The binder covers a largely hydrophobic helical face of the target, a DUF4176 domain-containing protein from Eubacteriales, and reaches onto neighbouring strands and loops. It is a 70-residue minibinder that initially meets this surface with helix 1, helix 3 and a C-terminal tail.

Target sequence: MKLYPIGTIVHLKGIAHPIMIIGFYQVYEEKVYEYVGVPYPTGIVSTNSMMAFRPPLIEALLAKGYEDENAKKLDRAMDRIVSGISAMHKKEAV

Starting binder sequence: SSSLKEKIIESMAEVLHLVFDSPEELEKYVQKLRQSGPPSEILIRFIRILSAYFESSIPDKGAITSRKSQ

All structures here are modelled, so every effect on binding is a prediction rather than a measurement. Substitutions are always in the binder, and each mutant is built on the running best and compared with it.

In p.Lys5Arg + p.Ile8Phe + p.Leu18Phe, the outgoing Lys5 touches target Met88, Ile8 lies against target Gly84, Ile85 and Met88, and Leu18 meets target Leu74. The predicted summary is a large setback. No reliable binding arrangement emerges, perhaps because two aromatic rings crowd a closely fitted helix face.

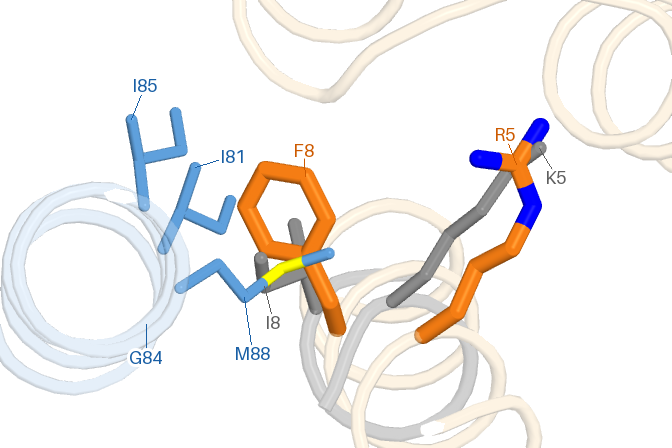
Binder p.Ile8Phe and p.Lys5Arg near target Gly84, Ile85 and Met88, with old side chains gray, new ones orange and target residues blue. In every panel, a dashed line is a polar contact in that particular model; the discussion ignores those that don't recur across predictions.

The mutant p.Glu14Arg + p.Pro39Leu + p.Ile47Leu + p.Ala63Leu spans both contact helices and the tail. Glu14 forms a salt bridge with target Arg80, Pro39 contacts target Ile85, Met88, His89 and Glu92, Ile47 rests on target Tyr25, Val27 and Val32, and Ala63 grazes target Thr47. Predicted call: greatly reduces binding. The binder cannot be placed with confidence, and repulsion between Arg14 and target Arg80 may contribute.

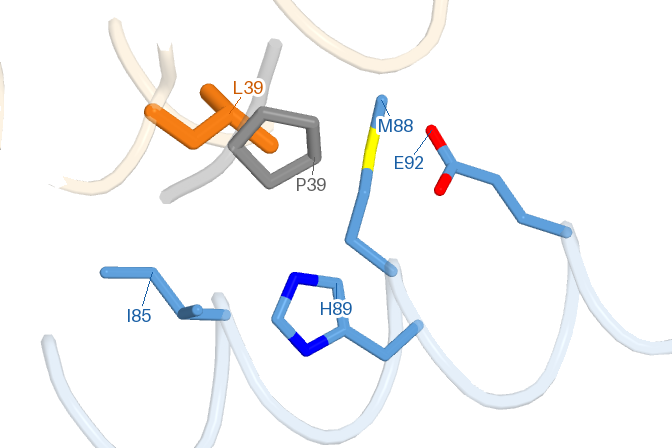
Binder p.Pro39Leu beside target Ile85, Met88, His89 and Glu92.

With p.Leu4Phe + p.Lys5Tyr + p.Pro39Met + p.Gln70Ile, the first three original residues all touch target Met88, while Gln70 meets target Leu57. Carrying these substitutions, the binder forms a modelled interaction far weaker than that of the running best. Its contacts are uncertain, but three bulkier side chains may compete for room around one methionine.

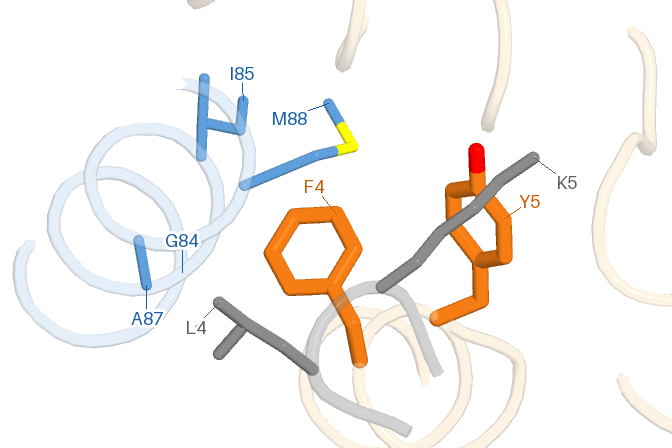
Binder p.Leu4Phe and p.Lys5Tyr near target Ala87 and Met88.

In p.Glu14His + p.Ile47Leu + p.Gly62Asp + p.Ala63Thr, Glu14 starts paired with target Arg80 and Ile47 against target Tyr25, Val27 and Val32; the two tail residues make little or no contact. The computed binding call is a large loss. No dependable complex appears, and histidine, usually neutral, is probably a poor stand-in for a carboxylate facing arginine.

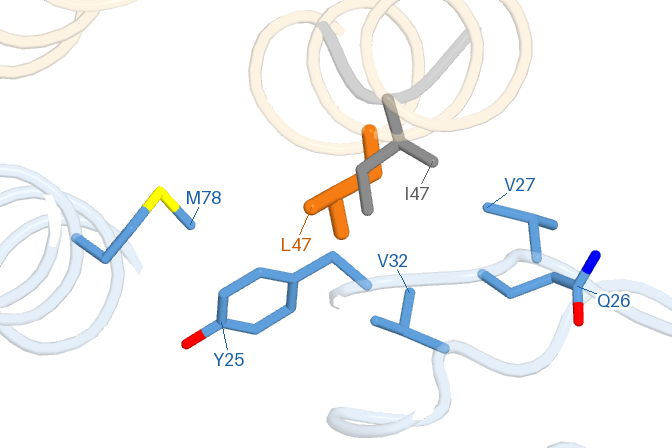
Binder p.Ile47Leu, overlaid on the earlier pose, with target Tyr25, Val27 and Val32.

The mutant p.Ser2Lys + p.Pro39Ala + p.Ser57Ala replaces two serines with no steady target contact and the proline against target Ile85, Met88, His89 and Glu92. The predicted summary is an improvement, and all three substitutions enter the running best. Ala39 keeps the first three of those contacts and hydrogen-bonds through its backbone to target Glu92, while binder Ile42 newly reaches target Ile85 and Met88. Lys2 and Ala57 remain off the interface. Alanine is small and has the backbone NH that proline lacks, which could explain the gain, although it is not tested alone.

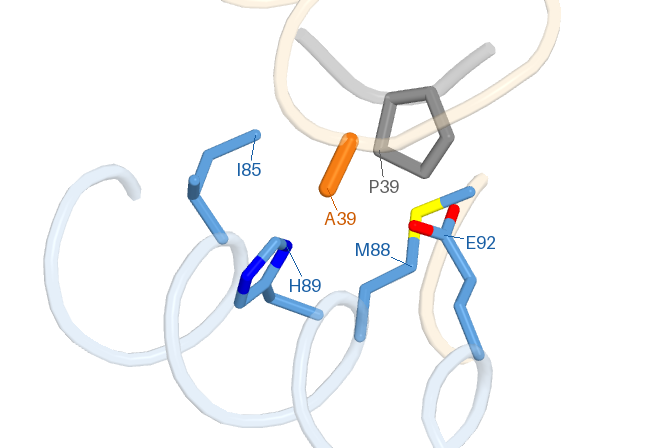
Binder p.Pro39Ala beside target Ile85, Met88, His89 and Glu92.

In p.Lys5Val + p.Ser11Trp + p.Ile64Tyr + p.Ser66Gln, the original Lys5 touches target Met88, and Ser11 hydrogen-bonds to target Arg80 while resting on target Ile81. Ile64 contacts target Met50, which Ser66 only brushes. Predicted call: sharply reduces binding. The new contacts are unresolved, but tryptophan may be too large for the serine's place.

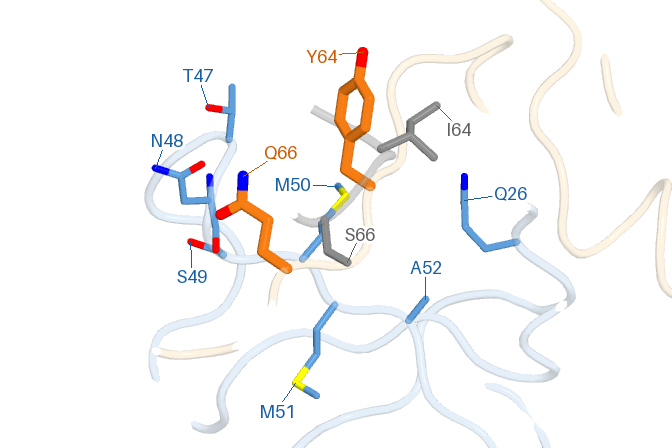
Binder p.Ser66Gln and p.Ile64Tyr, overlaid on the earlier pose, near target Asn48, Met50 and Met51.

The substitutions p.Ser11Gln + p.Glu14Gln + p.Arg67Met alter both partners of target Arg80, plus Arg67, which touches target Asn48 and makes a backbone hydrogen bond to target Tyr28. Carrying them, the binder is expected to interact far more weakly than the running best. It finds no convincing position, possibly because two neutral amides cannot reproduce the charge and geometry around target Arg80.

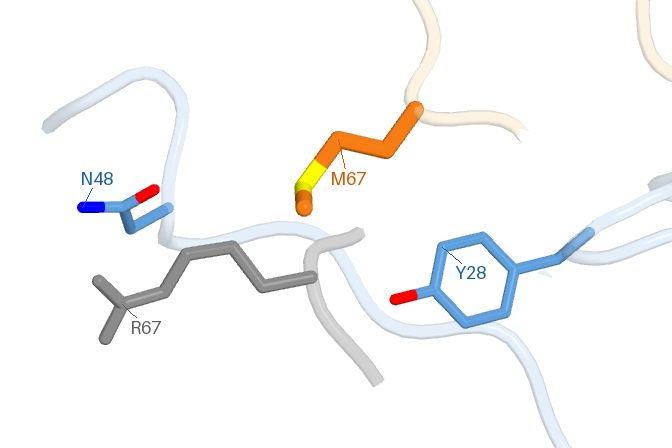
Binder p.Arg67Met, overlaid on the earlier pose, with target Tyr28 and Asn48.

For p.Leu4Arg + p.Ala39Leu + p.Arg67Leu, the prior contacts are Leu4 with target Ala87 and Met88, Ala39 with target Ile85, Met88, His89 and Glu92, and Arg67 with target Tyr28 and Asn48. The modelled binding call is a large loss. No trustworthy arrangement results; a charge on a nonpolar contact and extra bulk at position 39 are both plausible causes.

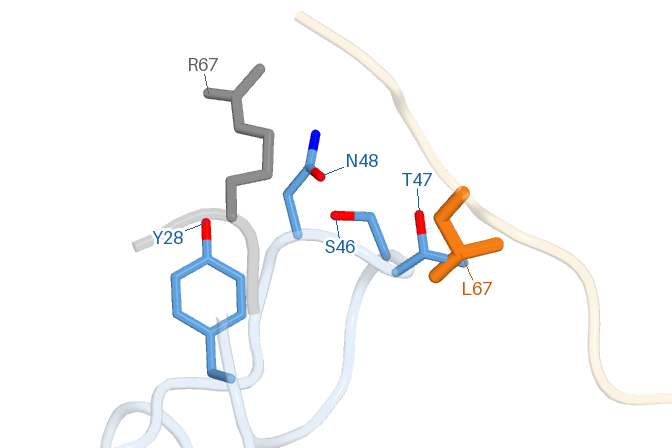
Binder p.Arg67Leu, overlaid on the earlier pose, near target Tyr28, Thr47 and Asn48.

The mutant p.Leu4Tyr + p.Ile47Trp + p.Gln70Leu replaces Leu4 on target Ala87 and Met88, Ile47 on target Tyr25, Gln26, Val27 and Val32, and the scarcely engaged Gln70. In summary, the prediction is a major setback. The complex is poorly defined, and the large rings may not fit where branched aliphatic side chains sit.

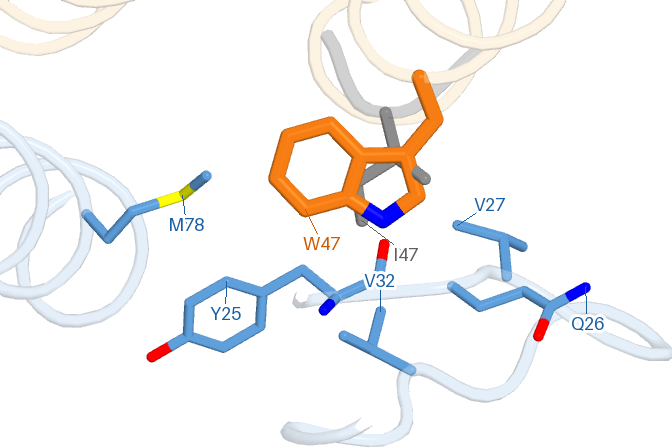
Binder p.Ile47Trp near target Tyr25, Gln26, Val27 and Val32.

In p.Ile8Thr + p.Ala13Lys + p.Leu43Phe + p.Ile47Gln, the outgoing Ile8 touches target Gly84, Ile85 and Met88, Ala13 has no steady contact, Leu43 meets target Ile85, and Ile47 covers the patch around target Tyr25 and Val27. Predicted call: greatly enhances binding, and all four substitutions are carried forward.

The binder shifts on the target. Thr8 keeps the same neighbours, and Lys13 stays off the interface. Phe43 spans target Val27, Ile81 and Ile85, Gln47 hydrogen-bonds to the backbone of target Tyr25, and binder Met12 gains contact with target Ile85. A ring bridging the target's strand and helix, alongside an amide that satisfies a backbone group, probably improves the fit, but no single substitution can take the credit.

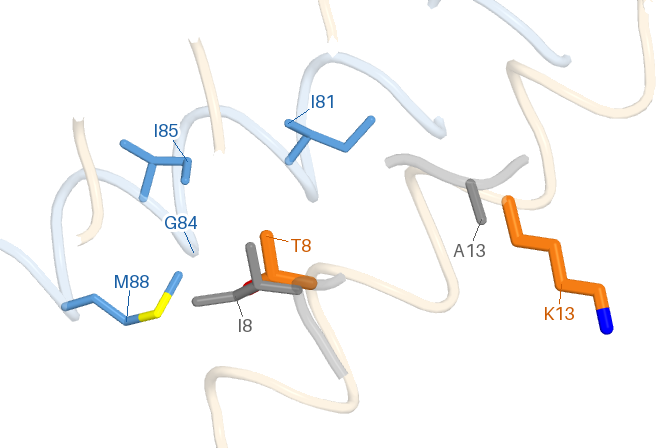
Binder p.Ile8Thr and p.Ala13Lys, with target Ile81, Gly84, Ile85 and Met88.

The mutant p.Val15Tyr + p.Ala39Arg + p.Ile42Trp + p.Phe43Ile changes Val15, which rests on target Leu74, and three helix 3 residues that share target Ile85. With these substitutions, the computed interaction is far weaker than that of the running best. Placement is unreliable; three larger side chains may overfill the interface while isoleucine gives up the ring's reach.

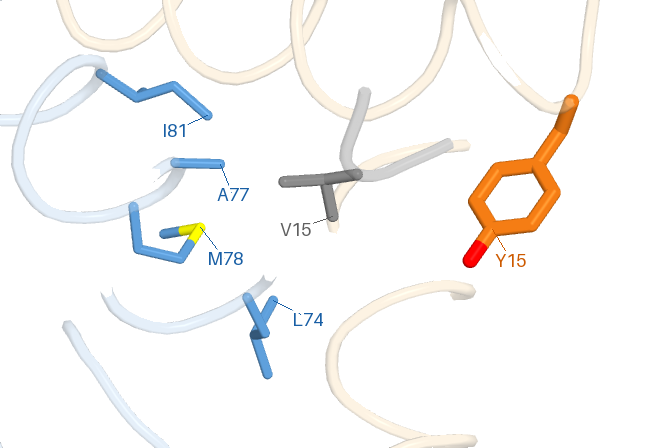
Binder p.Val15Tyr, overlaid on the earlier pose, with target Leu74, Ala77, Met78 and Ile81.

In p.Thr8Gln + p.Val15Ile + p.Phe43Ala, Thr8 starts against target Gly84, Ile85 and Met88, Val15 against target Leu74, and Phe43 across target Val27, Ile81 and Ile85. The predicted binding call is a heavy loss. No clear pose emerges. Removing the ring probably leaves a hollow, so the modest change at position 15 cannot be judged separately.

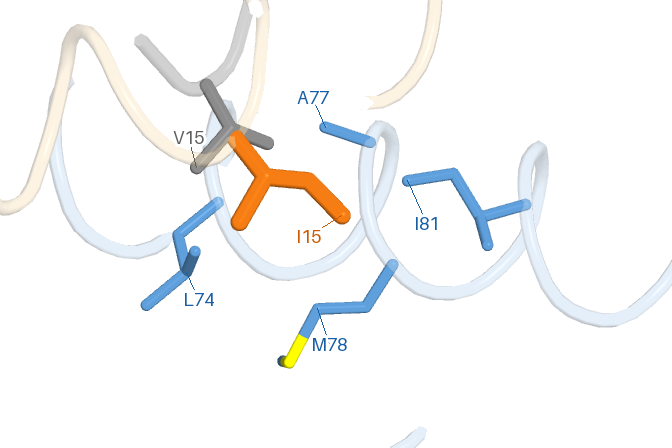
Binder p.Val15Ile near target Leu74, Ala77, Met78 and Ile81.

The mutant p.Lys5Gln + p.Val15Pro + p.Leu18Ile + p.Phe43Trp affects Lys5 on target Met88, Val15 and Leu18 on target Leu74, and Phe43 between the target's strand and helix. The computed summary is a large setback. Contacts cannot be assigned, but proline may distort helix 1, and tryptophan may exceed the space that phenylalanine fills.

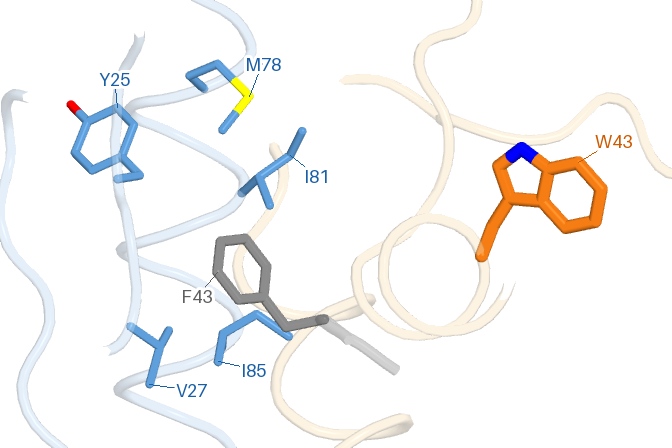
Binder p.Phe43Trp, overlaid on the earlier pose, with target Val27, Ile81 and Ile85.

For p.Ser11Tyr + p.Val15Met + p.Leu18Tyr + p.Pro38Leu, the original Ser11 contacts target Arg80 and Ile81, Val15 and Leu18 share target Leu74, and Pro38 skims target Glu92. Predicted call: strongly reduces binding. The binder has no well-defined position, perhaps because added bulk on successive turns holds helix 1 away from the target.

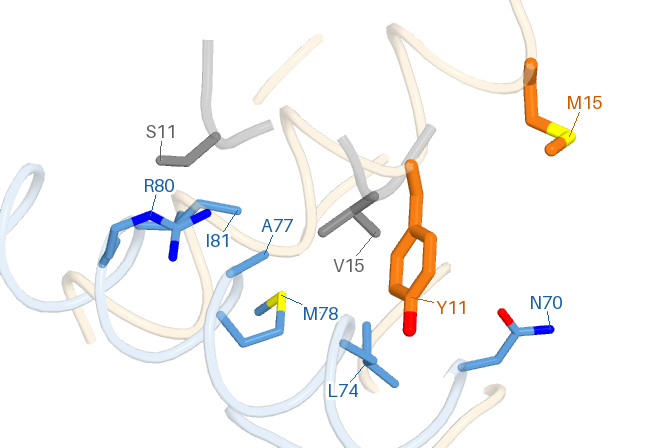
Binder p.Val15Met and p.Ser11Tyr, overlaid on the earlier pose, near target Leu74, Arg80 and Ile81.

In p.Glu14His + p.Pro38Leu + p.Ala39Leu + p.Gln47His, Pro38 is peripheral, but the other outgoing residues make polar links: Glu14 to target Arg80, the Ala39 backbone to target Glu92, and Gln47 to the backbone of target Tyr25. Carrying this set, the binder forms a predicted interaction much weaker than that of the running best. The geometry is uncertain, though all three links could be disturbed together.

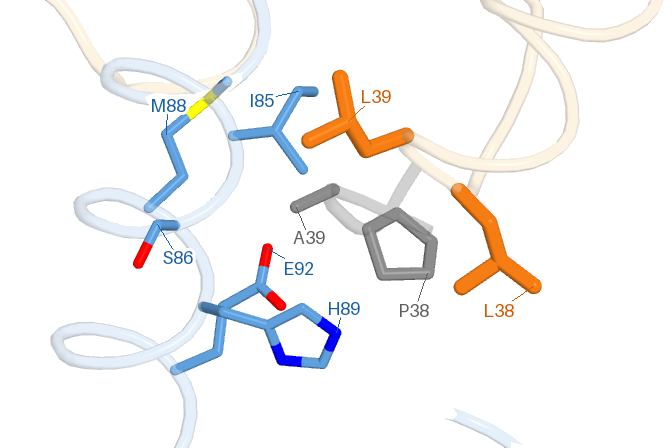
Binder p.Ala39Leu and p.Pro38Leu, overlaid on the earlier pose, with target Met88, His89 and Glu92.

The mutant p.Ser11Asp + p.Pro38Asn + p.Ala63Leu + p.Ser69Asn replaces Ser11, hydrogen-bonded to target Arg80, Pro38, in faint contact with target Glu92, and two unengaged tail residues. The modelled binding call is essentially no change, and the running best stays as it is. Asp11 forms a salt bridge with target Arg80 and still touches target Ile81, while the other new residues add no contacts. Binder Thr8 loses target Gly84 and binder Ala39 loses target Ile85, which may offset the new charge pair.

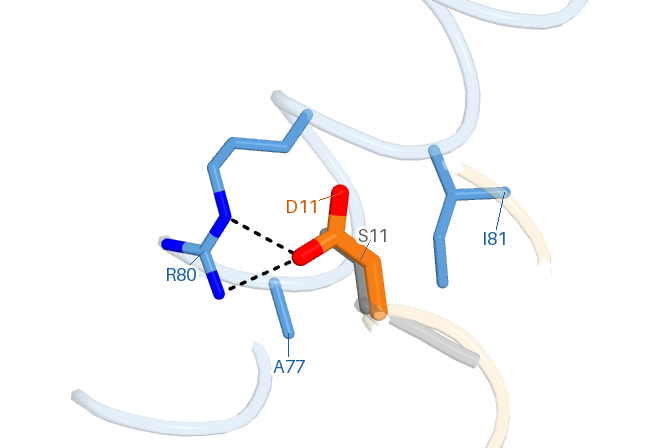
Binder p.Ser11Asp beside target Ala77, Arg80 and Ile81.

In p.Ala52Glu + p.Ser56Glu + p.Thr65Val + p.Arg67Pro, the first three original residues have no steady contact, and Arg67 only brushes target Ser46 and Thr47. The predicted summary is a large setback. No reliable complex is obtained, and the contacts do not explain the result.

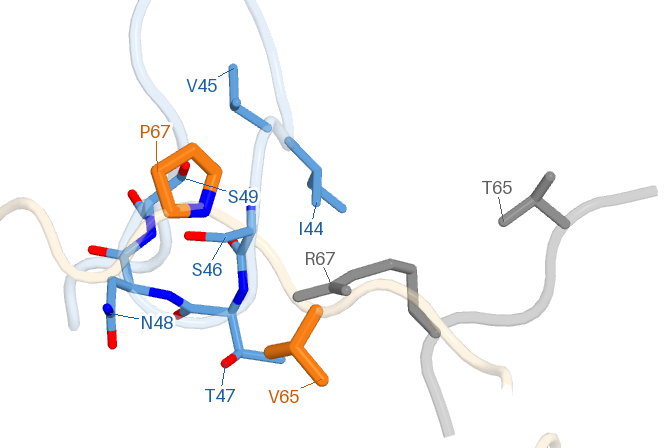
Binder p.Arg67Pro and p.Thr65Val, overlaid on the earlier pose, near target Ser46, Thr47 and Asn48.

The mutant p.Ser11Phe + p.Met12Phe + p.Ala39Trp changes Ser11 on target Arg80 and Ile81, Met12 on target Ile81 and Ile85, and Ala39 beside target Met88 and His89. Predicted call: greatly reduces binding. The arrangement is unresolved, and three new rings probably prevent the helices from approaching closely.

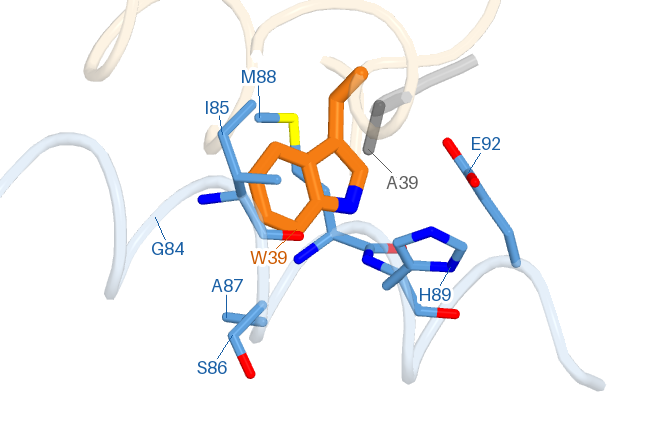
Binder p.Ala39Trp, overlaid on the earlier pose, with target Ile85, Met88, His89 and Glu92.

In p.Leu4Ser + p.Ser11Phe + p.Ser40Leu, the outgoing Leu4 covers target Ala87 and Met88, Ser11 hydrogen-bonds to target Arg80, and Ser40 grazes target His89. So altered, the binder is expected to interact far more weakly than the running best. No convincing pose remains; serine may cover too little nonpolar surface at position 4, and the Phe11 side chain cannot keep the hydrogen bond.

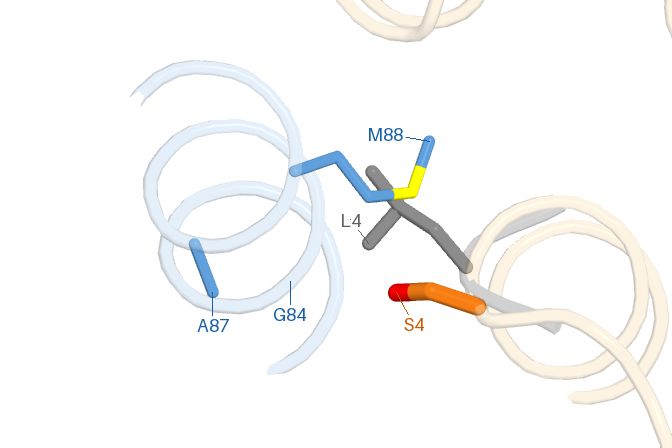
Binder p.Leu4Ser near target Gly84, Ala87 and Met88.

The overall best design carries p.Ser2Lys + p.Ile8Thr + p.Ala13Lys + p.Pro39Ala + p.Leu43Phe + p.Ile47Gln + p.Ser57Ala. It is predicted to bind far better than the starting design, with a confidently modelled interface.

Final binder sequence: SKSLKEKTIESMKEVLHLVFDSPEELEKYVQKLRQSGPASEIFIRFQRILSAYFESAIPDKGAITSRKSQ

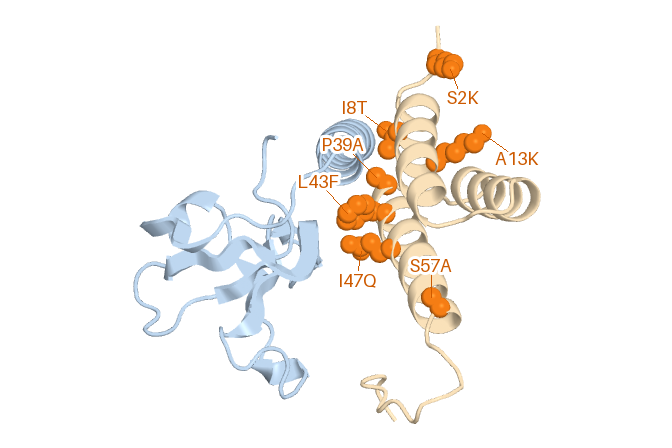
The whole final complex, with the target pale blue, the binder pale orange and side chains that differ from the start as orange spheres.

The predictions favor a binder whose helices 1 and 3 fit closely around the nonpolar stripe of target Leu74, Met78, Ile81, Ile85 and Met88. Binder Leu4, Met12, Val15, Leu18, Ile42 and Phe46 supply hydrophobic cover, with Lys5 and a compact Thr8 against target Met88. The favored design also has a small residue with a free backbone NH at position 39, a phenylalanine at 43 that reaches from the target's helix to its Val27, and a glutamine at 47 that hydrogen-bonds to the backbone of target Tyr25. Target Arg80 is best met by an acidic residue at binder position 14 and a short polar one, serine or aspartate, at 11.

The predictions disfavor mutants with bulky side chains at binder positions 8, 11, 15 or 39, aromatic or polar replacements for Leu4, loss of the charge at 14, proline in the middle of helix 1, or alanine, isoleucine or tryptophan in place of Phe43. Because every mutant combines several substitutions, these preferences for individual positions remain inferences.